# Fitting a nanobody to a patchwork of polar and hydrophobic loops

A surface that mixes charged, polar and hydrophobic groups poses an awkward chemical problem: a binder has to cover the greasy parts without burying polar atoms that lack a partner. The site here was such a patchwork, made largely of loops, on a Cellvibrionales protein containing a translation elongation factor EFTu/EF1A C-terminal domain.

Target sequence: MIIDKFDRNENPDWDPDVLVEVTFTEKAVAVKNGYRPNYKVNGDYLTSTHHWFIETGKAEPNQPTKAFVKLITPEAYSHCLDKGMVIEVGEGSRKIGTAKVIEIYNVQLQKNT

Starting nanobody: QVQLQESGGGLVQPGGSLRLSCAASGSIFSGNDAGWYRQVPGKERELVATIYSDGGTFFADSARGRFTISRGNAKNTVYLQMNNLKPEDTAVYYCWSEIGGGTFGKTWGQGTQVTVSS

Predicted structure:
Amino acid sequence: MIIDKFDRNENPDWDPDVLVEVTFTEKAVAVKNGYRPNYKVNGDYLTSTHHWFIETGKAEPNQPTKAFVKLITPEAYSHCLDKGMVIEVGEGSRKIGTAKVIEIYNVQLQKNT
Amino acid sequence: QVQLQESGGGLVQPGGSLRLSCAASGSIFSGNDAGWYRQVPGKERELVATIYSDGGTFFADSARGRFTISRGNAKNTVYLQMNNLKPEDTAVYYCWSEIGGGTFGKTWGQGTQVTVSS
């Protein structure tokens, strides 16, 4: 089932931190919901960026794909994100793509002005 | 059900050191992020350190340069080495690990008290 609108009241166990558009340029095959690549923010990788790919439940190689993302330790990235920011995505130290921040739902993550 | 159990807390003088251990009853740490939070009574639990599944680390500003985090050789233990302890480090320290697989969330230990006092 494709979820094209997220409502926290209808999905209380699905409370994403951000909406991203991610492109995986170094993957040979599609990745599926539950995929936990690293995001490089402030020089650190996060392996706890749990992805839910909204349209088909997966992301094909080189196809920009929208995903809800949850961080296991959002406190590590307090006030580090802006809309439109492009984040390097990796598996360990290997870069595998990029994620563009579309929406920030967890206001803790939003940069202060 | 995997359980986490902290040990190594206690009373220490300012400037002293403690090593906290977190033992898992299963292999939860393999492939999963883990770390430590701490809590002072009446305040929110705060992140202290994370060790990611790929070996990378994060430290809160209050811990950076004084604390280190590591995994045990068997990958079922996580350590927090705390050096140059200050009274402000007094708290209950909680170990955590990702649940793992496709499931988002944390499994928590029961906590160990660290008291830094002369």

All structures and binding effects described here were computed, and none was measured at the bench. Each variant was built on the best design so far, called the baseline, and compared with it. Numbering runs sequentially along each chain, without an antibody scheme, and residues belong to the nanobody unless assigned to the target.

At the start, all three binding loops touched the target. CDR1 made hydrogen bonds, CDR2 supplied aromatic rings, and CDR3 combined packing around target I72 with a salt bridge to target R36.

## The target's helix and neighboring loop

Replacing F with L at position 58 in CDR2 gave a large predicted loss. The ring had rested on A76 in a target helix, and with leucine the nanobody could not be placed reliably. A smaller, branched side chain may have been a poor substitute for that flat face.

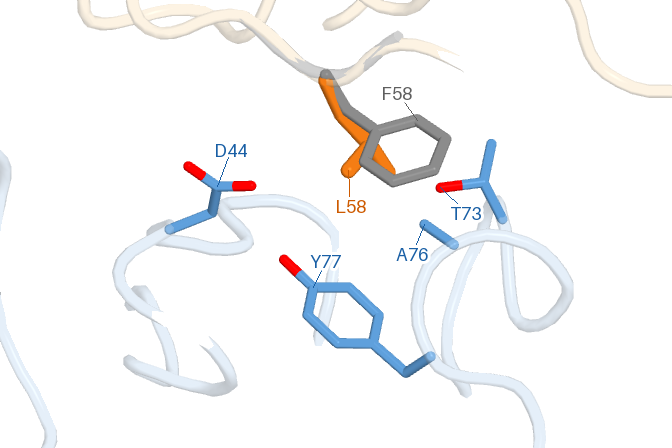
F to L at position 58, overlaid on the earlier pose, with the old side chain gray, the new one orange and target D44, T73, A76 and Y77 blue. Throughout, dashed lines are the polar contacts of just the one model drawn; the description keeps to bonds found in a majority of the models.

Together, A to V at position 34 and K to I at position 106 were predicted to destabilize the complex severely. A34 had no steady contact, while K106 had packed against target I72 and hydrogen-bonded to its backbone. No trustworthy pose emerged, and neither replacement could be blamed alone.

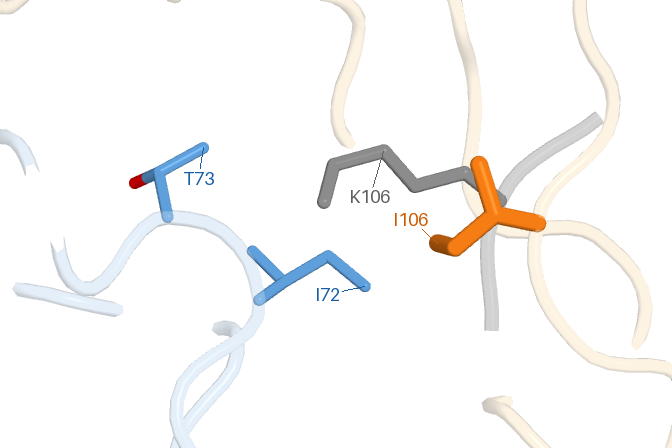
K to I at position 106, overlaid on the earlier pose beside target I72 and T73.

## The rim around target G34 and R36

With G to T at position 102 in CDR3, the modelled interface improved. Glycine had only grazed target G34 and H50, whereas threonine packed against that G34, and the nanobody's G101 gained a backbone hydrogen bond to target R36. The branched side chain probably added surface and steadied a glycine-rich loop. This variant became the baseline.

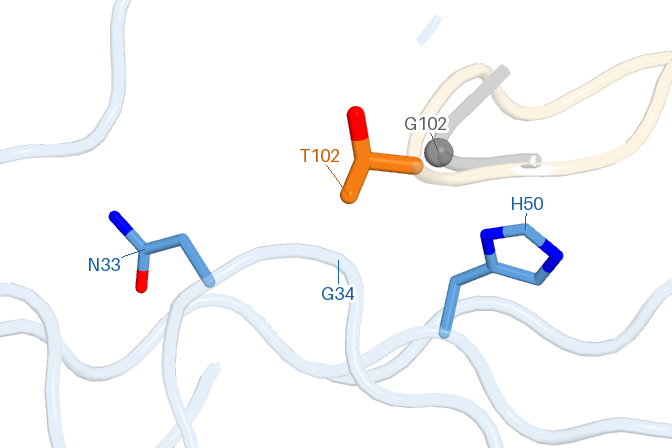
G to T at position 102, with target N33, G34 and H50.

Pairing G to W at position 31 with F to V at position 58 was expected to reduce affinity sharply. Valine still reached target A76, but positions 31 and 32 lost their hydrogen bonds to target R36, and T102 left target G34. Bulky tryptophan may have disturbed CDR1, although losing the ring at 58 could also have mattered.

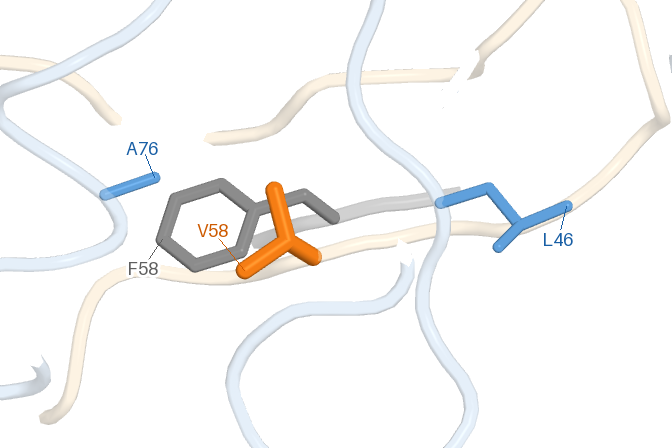
F to V at position 58, with target L46 and A76.

T to K at position 103 brought a predicted loss. Threonine had brushed target H50, and lysine merely brushed target N11. These faint contacts did not explain the result.

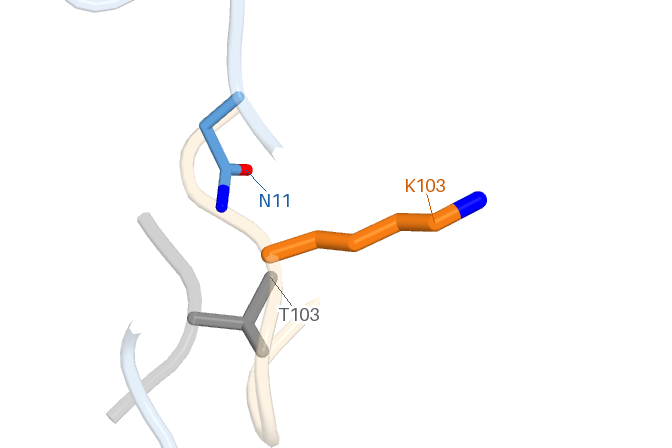
T to K at position 103, with target N11.

## The hydroxyl cluster and the helix beside it

The combination of D to E at position 33 and Y to F at position 52 was predicted to stabilize the complex. In CDR1, aspartate had hydrogen-bonded to target S48. Glutamate, one carbon longer, kept the bond to that backbone and reached target T47 and T73. In CDR2, phenylalanine preserved the packing on target L46 and T47 without tyrosine's hydroxyl.

Nearby, T50 gained a hydrogen bond to target T73, while G31 lost its bond to target R36. The longer acid plausibly suited the clustered hydroxyls, but its contribution was not isolated. Both replacements were carried forward.

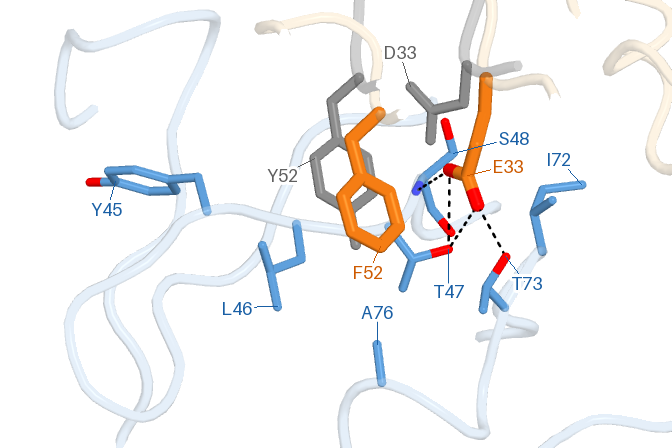
D to E at position 33 and Y to F at position 52, with target residues including L46, T47, S48 and T73.

F to Y at position 58, with T to G at position 102, left predicted binding essentially unchanged. Tyrosine kept the ring's contacts with target E75 and A76 and added a hydrogen bond to the former's backbone, while glycine gave up the packing on target G34. A gain and a loss may have cancelled. The baseline stayed.

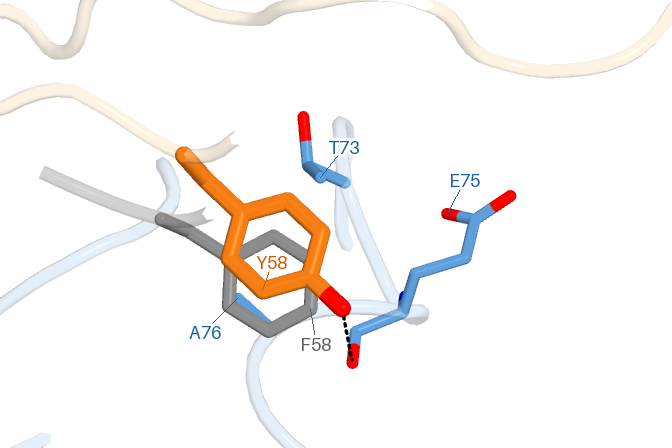
F to Y at position 58, with target T73, E75 and A76.

A variant with F to W at position 58 and K to I at position 106 showed a large predicted loss. F58 had covered target E75 and A76, and K106 had bonded to the backbone of target I72, but no dependable pose remained. Both variants containing I106 ended this way, casting suspicion on a side chain unable to donate a hydrogen bond, though it was never tested alone.

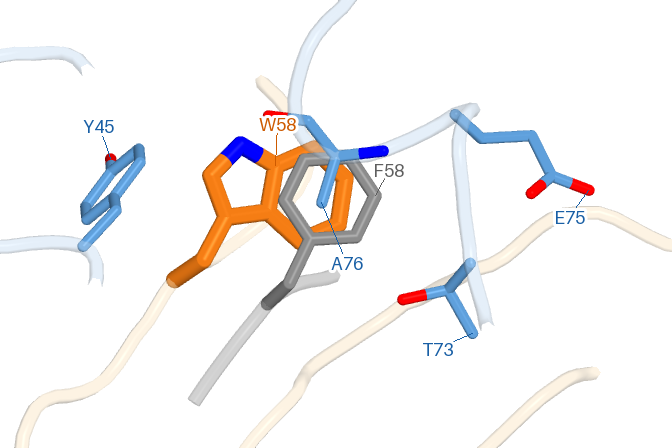
F to W at position 58, with target Y45, T73, E75 and A76.

## Along CDR3

After E to Q at position 98 and G to N at position 101, the modelled interface deteriorated badly. Neutral glutamine still touched target R36 and bonded to target S48, but lost the salt bridge and a hydrogen bond to target H50. Position 101 also lost its backbone bond to target R36. A weaker hold on that arginine was a likely cause, with either replacement potentially contributing.

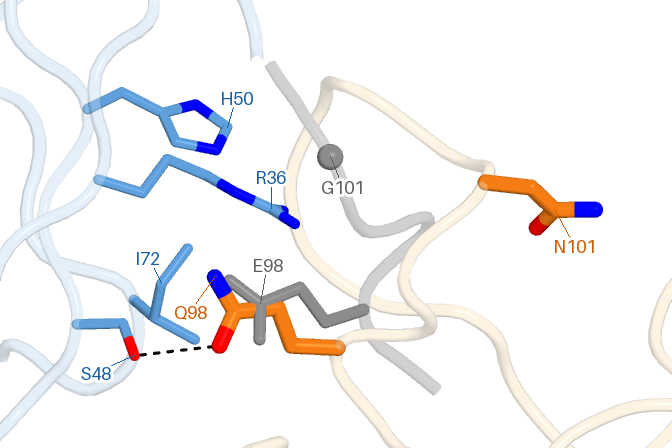
E to Q at position 98 and G to N at position 101, with target R36, S48, H50 and I72.

T to Q at position 102 was expected to reduce affinity. Both side chains lay against target G34, and CDR2 even gained packing, so the contacts offered no clear reason. Perhaps compact threonine restrained the loop better than flexible glutamine.

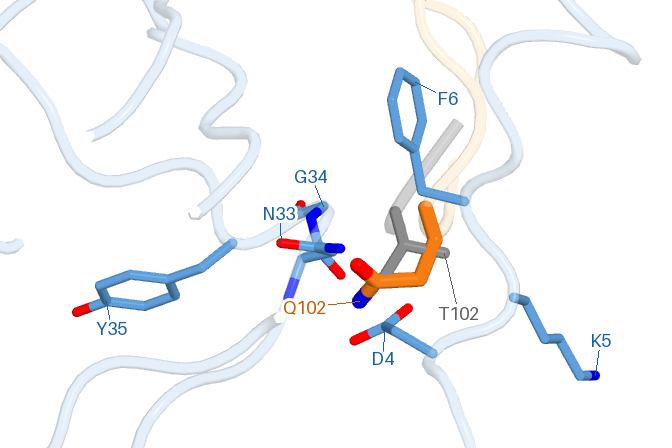
T to Q at position 102, with target residues including N33, G34 and Y35.

Changing G to V at position 105 produced a steep predicted loss. Either residue only skimmed target I72, but the neighboring F104 lost contact with target W14 and picked up target R36 and S48. The bond from T50 to target T73 also disappeared. Glycine may have allowed a backbone shape that valine resisted.

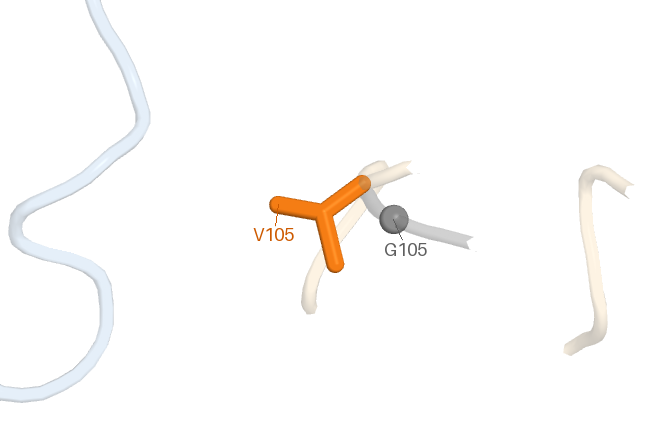
G to V at position 105, with no target residue close enough to draw.

## The edge of CDR1

G to A at position 31 was predicted to destabilize the complex. Contact with target R36 stayed marginal, yet the pose shifted. N32 gained hydrogen bonds, while T50 lost its bond to target T73 and F58 left target E75. Even one added methyl group seemed to have distant consequences.

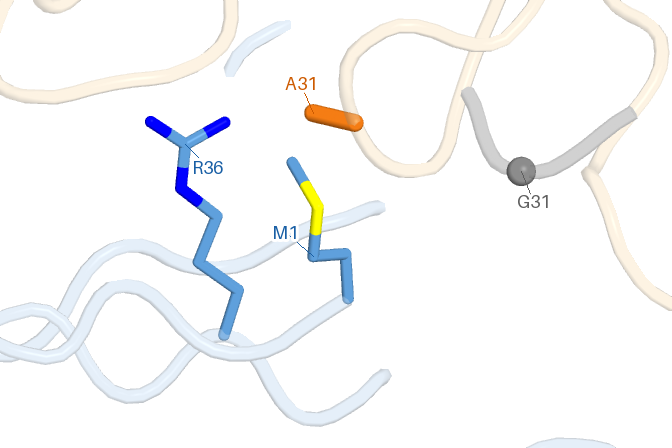
G to A at position 31 near target M1 and R36, with the old binder overlaid on the new pose.

For G to T at position 31, the modelled interface deteriorated. The faint contact with target R36 vanished, although F52 gained packing on target T73. Alongside the alanine result, this suggested that glycine mattered for its backbone freedom.

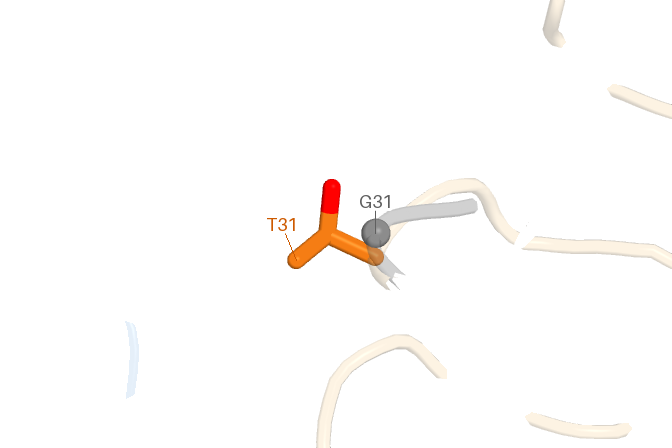
G to T at position 31, with no target residue within drawing range.

## The patches around target W14 and L46

Combining D to N at position 54 with F to M at position 104 yielded a predicted gain. Aspartate had scarcely met target Y45, whereas asparagine, whose amide can donate a hydrogen bond, bonded to its backbone. Methionine kept the packing on target W14 and H50, and exchanged target K70, L71 and I72 for H51. Its flexible chain may have fitted these aromatic neighbors better, though the credit could not be divided. Both replacements entered the baseline.

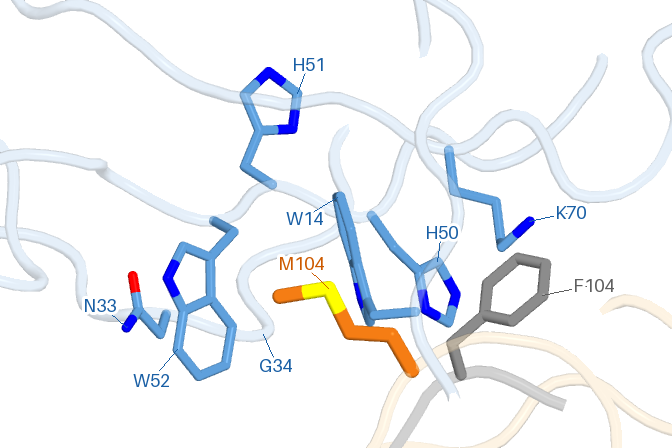
F to M at position 104, with target residues including W14, H50, H51 and K70.

N to L at position 32, alongside F to L at position 52, was expected to reduce affinity greatly. L32 could not reproduce asparagine's hydrogen bond to target R36. L52 still lay on target L46 and T47, but the pose moved, costing E33 a bond to target S48 and T50 its bond to target T73. Either the missing amide or the missing ring could have been responsible.

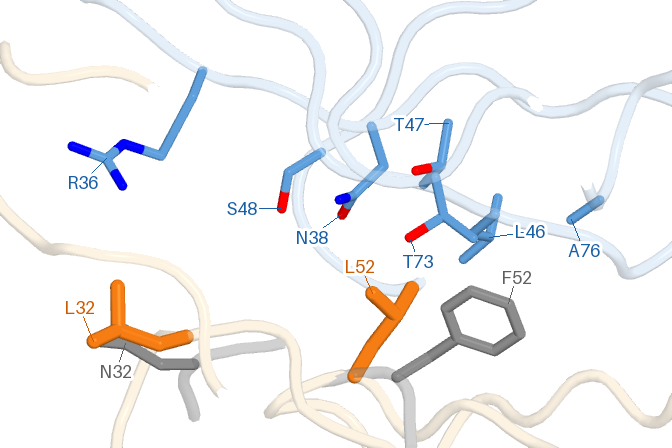
N to L at position 32 and F to L at position 52, with target residues including R36, L46 and T47.

With F to Y at position 52 and G to T at position 100, the modelled interface deteriorated markedly. Local contacts looked unchanged, with the ring on target L46 and T47 and position 100 just grazing target R36. However, N32, E33 and T50 each lost a hydrogen bond, and extra packing elsewhere apparently could not compensate.

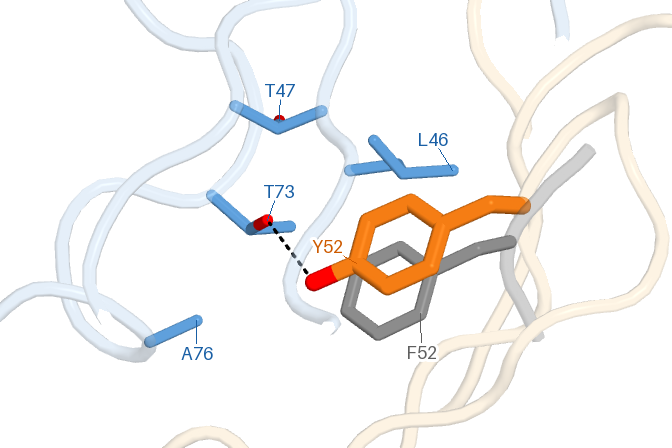
F to Y at position 52, with target L46, T47, T73 and A76.

E to S at position 33 plus F to V at position 52 led to a heavy predicted loss, with no reliable pose. Serine was probably too short to span target T47, S48 and T73 as glutamate had, and valine offered less surface to cover target L46 and T47.

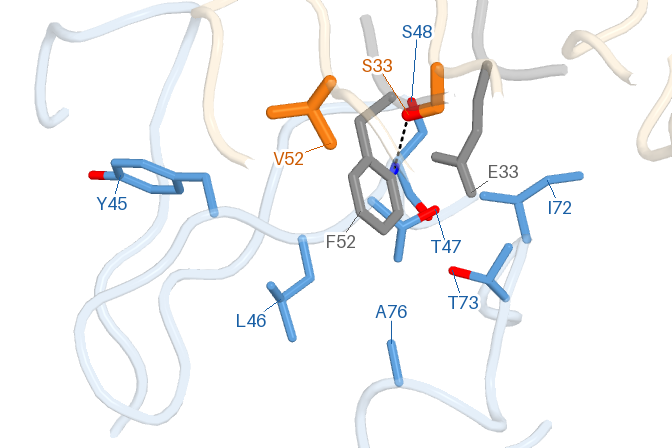
E to S at position 33 and F to V at position 52, with target residues including L46, T47, S48 and T73.

F to Y at position 52, coupled with M to F at position 104, was predicted to destabilize the complex strongly. Tyrosine added a hydrogen bond to target Y77, and phenylalanine recovered its broader packing. Yet E33 lost a bond to target S48, and T50 let go of target T73. Both variants restoring Y52 shared these hydrogen-bond losses, hinting that its hydroxyl disturbed the polar network, though neither isolated it.

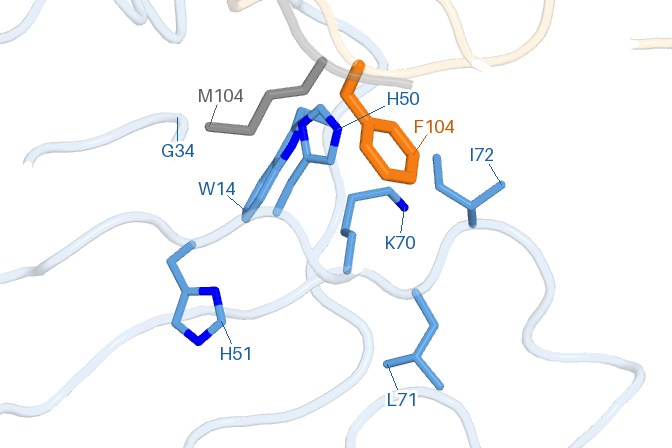
M to F at position 104, with target residues including W14, H50, K70, L71 and I72.

## The whole interface

The best design carried E33, F52, N54, T102 and M104 as its replacements. It showed a large predicted gain over the starting nanobody, and its interface was modelled with confidence.

Final sequence: QVQLQESGGGLVQPGGSLRLSCAASGSIFSGNEAGWYRQVPGKERELVATIFSNGGTFFADSARGRFTISRGNAKNTVYLQMNNLKPEDTAVYYCWSEIGGTTMGKTWGQGTQVTVSS

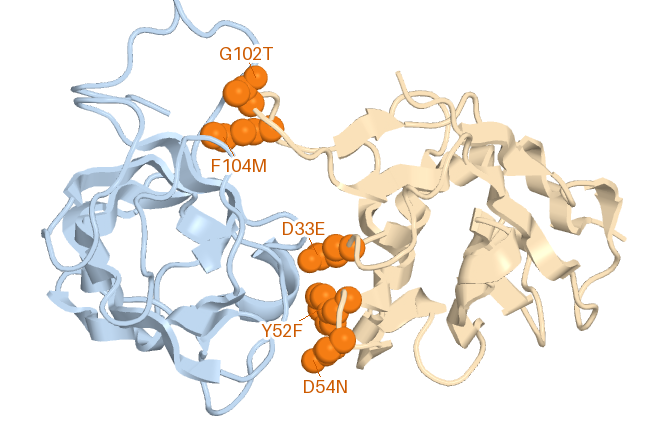
The final complex, with the target pale blue, the nanobody pale orange and side chains that differ from the start as orange spheres.

The predictions favored a polar center with enough reach: glutamate at 33 spanning target T47, S48 and T73, supported by the hydroxyl of T50. Target R36 was held by an acid at 98 and an amide at 32, while N54 and K106 offered hydrogen bonds to the target's backbone.

Around that center, they favored phenylalanine at 52 against target L46 and T47, phenylalanine or possibly tyrosine at 58 on the helix, compact threonine at 102, and flexible methionine at 104 beside target W14. Several of these preferences rested on paired replacements and so remained tentative.

The predictions argued against adding side chains to the glycines at 31 and 105, trading the rings at 52 and 58 for smaller aliphatic groups, or making positions 32 and 106 hydrophobic. New contacts repeatedly failed to yield a predicted gain when the hydrogen bonds to target S48 or T73 were lost in exchange.